The target is a putative MYND domain protein from fungi, and the sequence used here may be only one domain of it.

Target sequence: MSDSNPDETHKCQSCKKAESKSVPLRNCFRCKSAIYCSRDCQKANWKTHKKACASNAQANTGSNNQSASDTNATQSTKALEVDDFLKPFYRLHAKTWLHDHTEEETYKLLIDTYRLRLDDVYTFSGDIHEDSIYGGANDDGRAGFRRFLKSVERKPHLLPTWWTPAKAEECIRYGTNSANWSYLGYAVEKHDVVEHYANNLMRIQLRIFGDQVLGTRPSGQKRASMMRIANGR

Its site is built from helices and neighboring loops, with hydrophobic side chains lying beside charged ones. The starting design is an 82-residue minibinder that meets the site mainly through helix 3.

Starting binder: MRRRDEKLEKEIEKFLKNFAKHYDTADPDERKEELRDHMRELRELARRGGIDEEIRILIEVVIDILEDLLEDIEEDERRRRR

In silico complex, binder last:
């Protein structure tokens, strides 16, 4: 009985319930140190845990000090130059936003669009899909992301021409690899996106694309510009 | 692109750069009012005839950006009240 780890140390970090056969516990996939009884508790504790979790891996950078060492002012000011600043938004208007990226970059953009959308929808409307991590899904939210990808596939011209069912499965595999920053098992919010992409308007790109896929803002309202542009009228 | 359209593009760029520069130092109510005023002006301009289609698209893109910035300020206020 000196192997007391599971019974004495396994409590949900959020609600403090002890592990039992009716209350199984799960590790945070990113750091393995935090333990939760549900995805709701993981989500609720994420803001508190995010600092400890991030200090281990510098999740915003993927490689602890590399983005900090690349803080050249020339690089950071391109987000405000008109040509580079507005170019992604012209591509969103033209429905070519995903077309000029590598396969890996496309996967990241799709996953991060979906992840930010989950957080925005929960925040603004309380809407939760049971097949997402917000609904307590056991598969890191893989099934919910598949449903999102089918919605993207139903929209004409949003996906690049190389997209196939095999590439959709590659995208899902990318999003279930916890070594990637764009991991479906971790919730993300607008500030995390700004930090990771080093782009104050990146969250807006992801949101506009999500609205193009789903037809509404997370609040359920239509964008004023979308009433003319996205509806094709 | 016509010379008037180049001037308009630069005015929009200047606005966005100045807004980003002052974002943290301005009163939230003042920031919201400024965003709403600029969106109203841009919507009016987009309704006028005689502007190039590229500039009309730019205006609509900028309105999308301003709407999301406004919503972010409003969400931050709601979170602070909780």

All structures and binding outcomes here are computed predictions, not measurements. Each variant is made from the best design so far, called the parent. Replacements are always in the binder, and the residues they touch belong to the target.

We begin with I65F, in helix 3, where the isoleucine rests against target F89 and I204. The binder bearing I65F is predicted to underperform the parent. The phenylalanine touches L201 and I204 but leaves F89, and the binder shifts, suggesting that the ring is too bulky here.

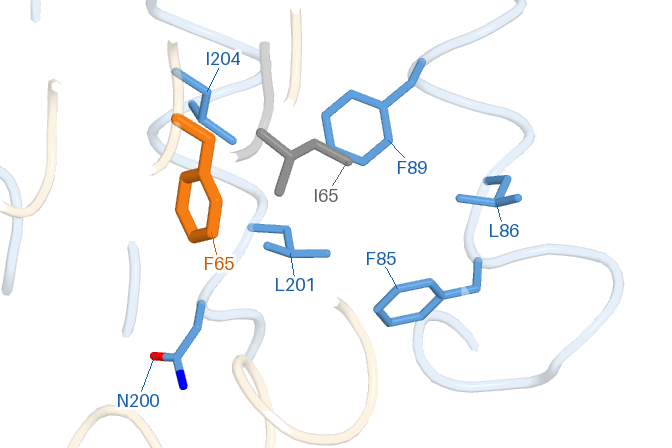
I65F is shown with target F89, L201 and I204, with the old side chain gray, the new one orange and the target's residues blue. In every panel, a dashed line is a polar contact in that particular model; some don't hold up in repeat predictions, and the text doesn't count them.

Next comes I57K/D64E/E67D/L69I, all in helix 3. I57 touches Y90 and H93, D64 meets R223 and S225, E67 pairs with R217, and L69 lies against I204. Should the binder carry these replacements, its predicted affinity will fall sharply. No reliable bound arrangement emerges. Putting lysine against an aromatic surface may be costly, but no single replacement can be blamed.

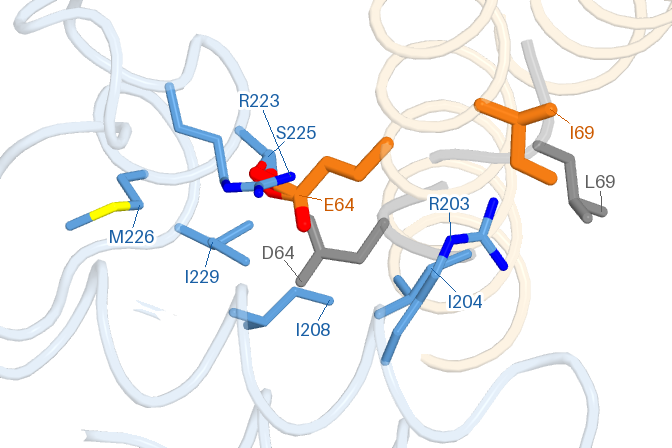
D64E and L69I are shown with target I204, R223 and S225.

D68T replaces a helix 3 aspartate that touches I204 and forms salt bridges with R217 and R223. The D68T variant shows better predicted binding and becomes the parent. Threonine sits against I204 and R207 and hydrogen-bonds to R223, while a shift brings binder E60 and V61 to target H93. With both a methyl and a hydroxyl, threonine probably suits this boundary between nonpolar and charged surface.

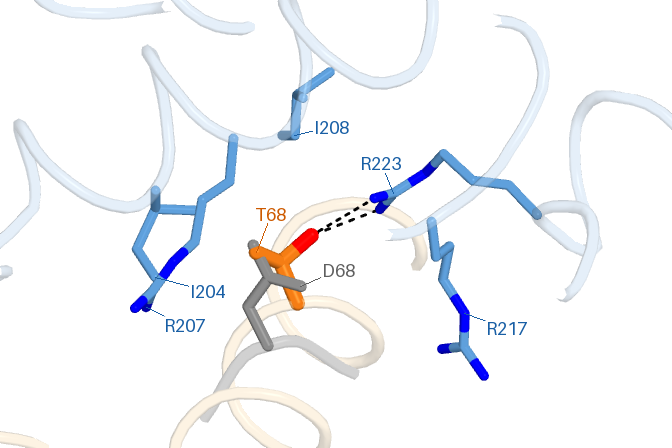
D68T is shown with target I204, R207, R217 and R223.

Now take Y23F/R79K. Y23, in helix 1, hydrogen-bonds to R203, while R79, in helix 3, pairs with D119 and E189 and hydrogen-bonds to T123. With Y23F/R79K, the binder is expected to bind more tightly, and both are carried forward. F23 lies against N200, K79 keeps the salt bridges, and binder R78 gains contact with target T123. The binder may simply seat better, though neither replacement is tested alone.

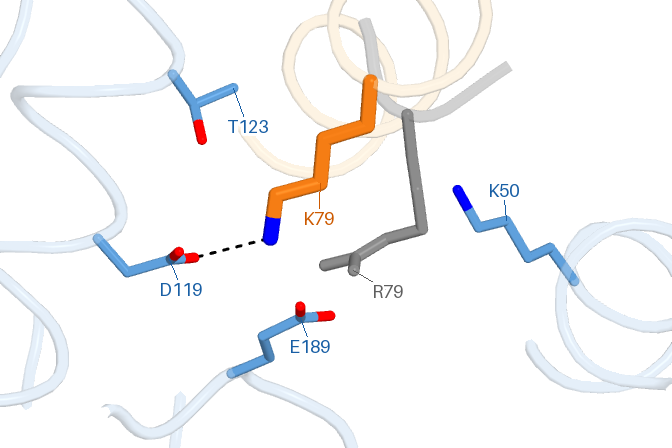
R79K is shown with target D119, T123 and E189, the old binder overlaid on the new pose.

D72Y changes a helix 3 aspartate that forms salt bridges with K190, R203 and R207. Applied to the parent, D72Y strongly disfavors modelled binding. Tyrosine reaches D120, F124, R207 and P218 and hydrogen-bonds to D211, but the salt bridges vanish, and binder E67 loses target R217. Added packing apparently cannot replace a negative charge in this basic cluster.

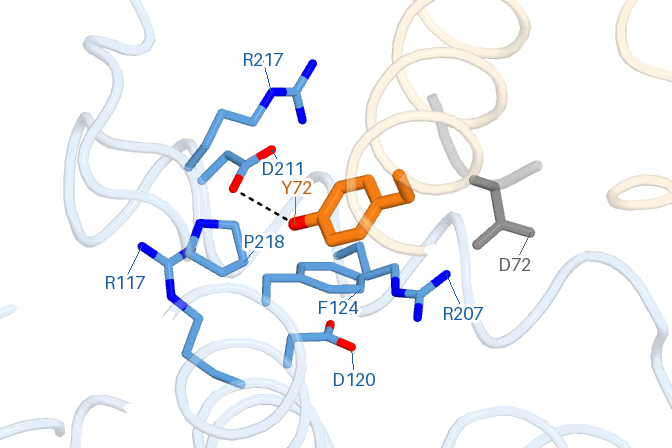
D72Y is shown with target D120, F124, R207 and D211, the old binder overlaid on the new pose.

L16R alters a helix 1 leucine that only grazes V82. After L16R, the binder is predicted to hold the target about as tightly as the parent, which is retained. Arginine finds no lasting partner, so there is probably little lost or gained.

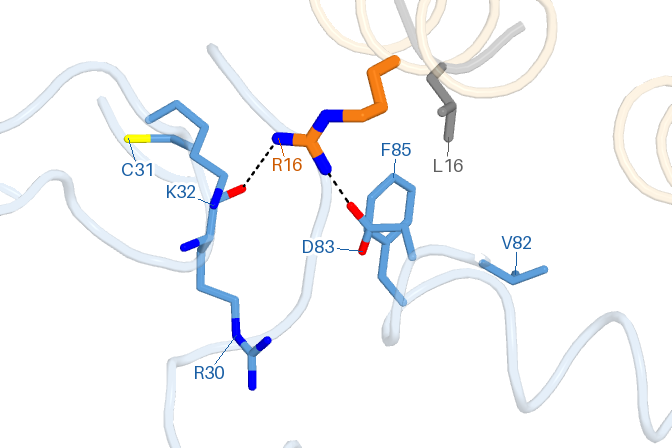
L16R is shown with target V82, D83 and F85.

Consider L69M/R78I, in helix 3. L69 touches I204, and R78 lies against T123 and F124, hydrogen-bonding to the latter's backbone. The binder bearing this pair is predicted to perform like the parent, and neither is kept. Methionine only brushes I204, while isoleucine preserves the packing at T123 and F124. The arginine's hydrogen bond seems dispensable.

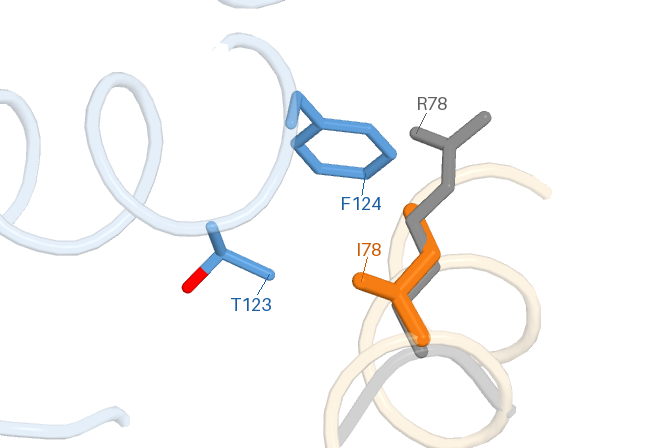
R78I is shown with target T123 and F124.

P28D/E60Y changes a helix 2 proline with no persistent target contact and a helix 3 glutamate hydrogen-bonded to H93. Should the binder carry both, its computed affinity will fall. D28 also lacks a partner, and Y60 leaves H93 to lie against and hydrogen-bond to R228. The ring may fit poorly, or losing proline may affect the binder's own shape.

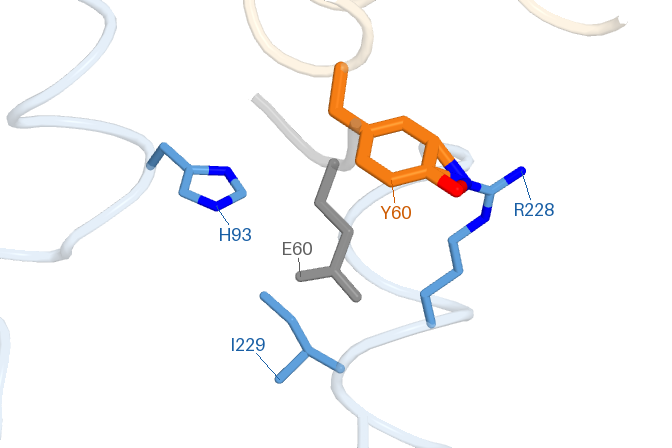
E60Y is shown with target H93, R228 and I229.

E60D/I65V/E67D/E75K runs along helix 3. E60 bonds to H93, I65 touches F89, and E67 meets R217, R223 and A224. E75 lies on T123 and F124 and pairs with K190 and R207, close to the acidic D119 and D120. This variant shows essentially unchanged predicted binding and is set aside. D60 moves to I229, V65 keeps F89, and D67 keeps R217. K75 pairs with D119 and D120 but sits near R207, so either charge probably meets both attraction and repulsion.

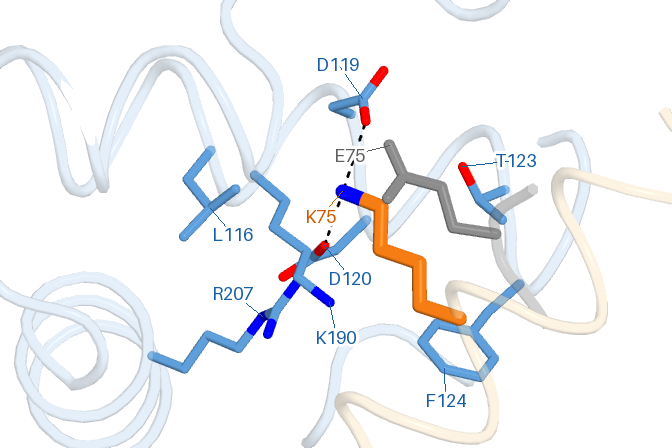
E75K is shown with target D119, D120, K190 and R207.

E60D/D72P alters the glutamate bonded to H93 and the aspartate paired with K190, R203 and R207. With E60D/D72P, the binder is expected to bind less tightly. D60 pairs with R228, while P72 touches only F124. Proline is the likelier cause, since it removes the charge and tends to distort helices, and E60D was tolerated in the preceding combination.

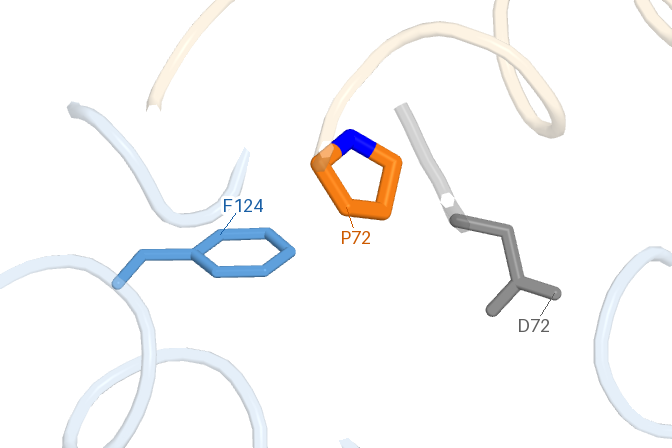
D72P is shown with target F124, the old binder overlaid on the new pose.

L16R/F23E/D64A/E67G spans helices 1 and 3. L16 grazes V82, F23 touches N200, D64 pairs with R223, and E67 pairs with R217 while also meeting R223 and A224. Applied to the parent, this set favors predicted binding, and all four are carried forward. R16 rests on V82, E23 just brushes N200, A64 lies against M227, and the G67 backbone hydrogen-bonds to R217. In the shifted complex, binder R43 bonds to the backbone of target M226 and R228, and binder E71 to target S219. Smaller side chains at 64 and 67 may let this stretch of target settle closer, although their effects are not isolated.

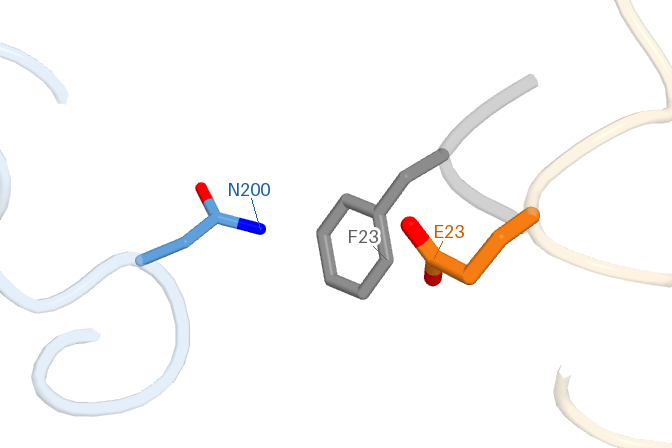
F23E is shown with target N200, the old binder overlaid on the new pose.

Turn to R43Y/L58H/L69I/E75L. R43, in helix 2, holds the backbone of M226 and R228. In helix 3, L58 skims L86 and Y90, L69 touches I204, and E75 pairs with K190 and R207. After these replacements, the modelled binder holds on about as tightly as the parent, which stays. Y43 touches M227, H58 hydrogen-bonds to Y90, I69 keeps I204, and L75 lies against D120, T123 and F124. The new contacts plausibly offset the lost polar ones.

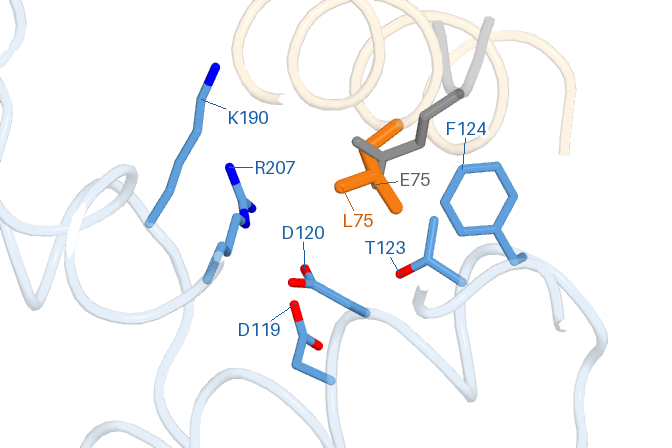
E75L is shown with target D120, T123, F124 and K190.

R2S/G67D replaces a helix 1 arginine without a regular partner and the glycine whose backbone bonds to R217. The binder bearing R2S/G67D is predicted to underperform the parent. S2 stays unengaged and D67 forms salt bridges with R217 and R223, but binder R43 loses its bonds to the target backbone and A64 loses M227. The new ion pairs may come at the expense of a better arrangement nearby.

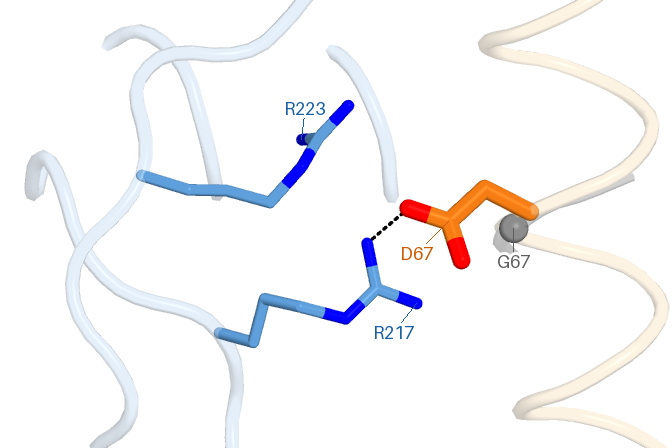
G67D is shown with target R217 and R223, the old binder overlaid on the new pose.

L58A/G67D combines the same glycine replacement with a shortening of the leucine that skims L86 and Y90. Should the binder carry this pair, its predicted affinity will fall. A58 touches Y90, D67 again pairs with R217 and R223, and binder R43 again loses its backbone partners. The repetition points to G67D, though it is never tried alone.

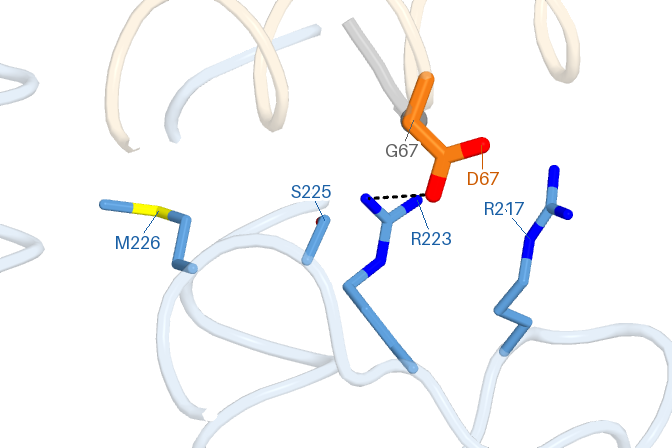
G67D is shown with target R217, R223, S225 and M226.

A64M lengthens the helix 3 alanine that touches M227. The A64M variant shows about the same computed binding and is not adopted. Methionine reaches F89 and I208 as well as M227. There is evidently room for it, but the contacts do not explain why the extra packing brings no gain.

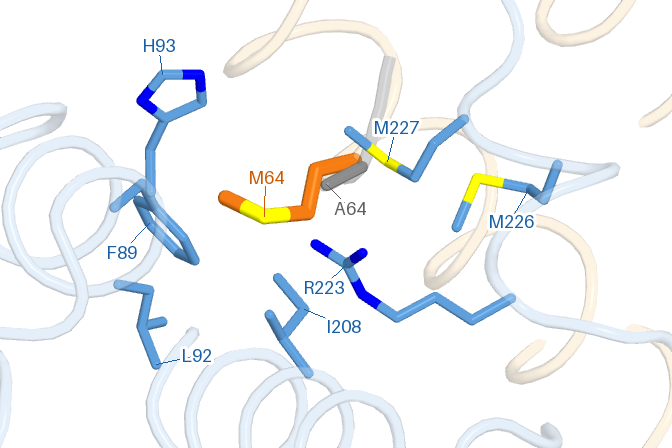
A64M is shown with target F89, I208 and M227.

F19M/I57L changes a helix 1 phenylalanine resting on F85 and a helix 3 isoleucine against Y90 and H93. With F19M/I57L, the binder is expected to bind less tightly. L57 keeps the same partners, but M19 makes no stable contact, and binder R16 and A46 lose target V82 and I229, respectively. Loss of the aromatic pairing is a reasonable explanation, though the leucine's different shape may contribute.

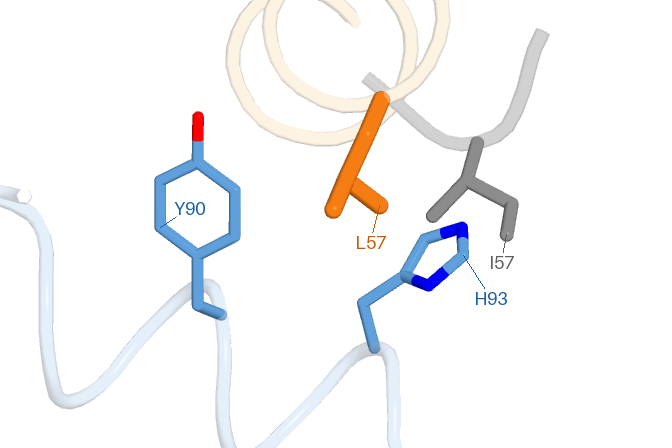
I57L is shown with target Y90 and H93.

The best design overall carries L16R/F23E/D64A/E67G/D68T/R79K, with position 23 having passed from tyrosine through phenylalanine, so that its net replacement is Y23E. It is predicted to bind far better than the starting design, and its interface is modelled with confidence.

Final binder: MRRRDEKLEKEIEKFRKNFAKHEDTADPDERKEELRDHMRELRELARRGGIDEEIRILIEVVIAILGTLLEDIEEDERKRRR

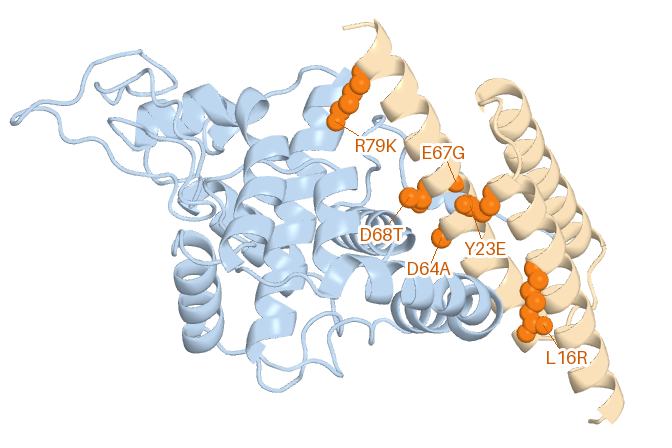
The whole final complex is shown with the target pale blue, the binder pale orange and the side chains that differ from the start as orange spheres.

The predictions favor a binder whose helix 3 follows the target's chemistry from nonpolar to charged. At one end, compact aliphatic side chains at binder 57, 61 and 65 cover target F89, Y90 and H93, supported by helix 1 phenylalanines 15 and 19 on target F85. In the middle, they favor threonine over aspartate at 68 and a hydrophobic residue at 69, both by target I204. Glycine at 67 and an uncharged residue at 64 go with contacts from binder R43 and E71 to the target's R217 to I229 stretch. At the other end, they favor aspartate at 72 for target K190, R203 and R207, and a positive side chain at 79 for target D119 and E189.

Binder positions 16, 75 and 78 appear tolerant. The predictions argue against removing the acid at 72 or placing an aromatic ring at 65 and, less directly, against aspartate in place of G67 or loss of the ring at 19. An added salt bridge or extra packing does not by itself improve predicted binding, so each replacement must be weighed against the contacts it displaces.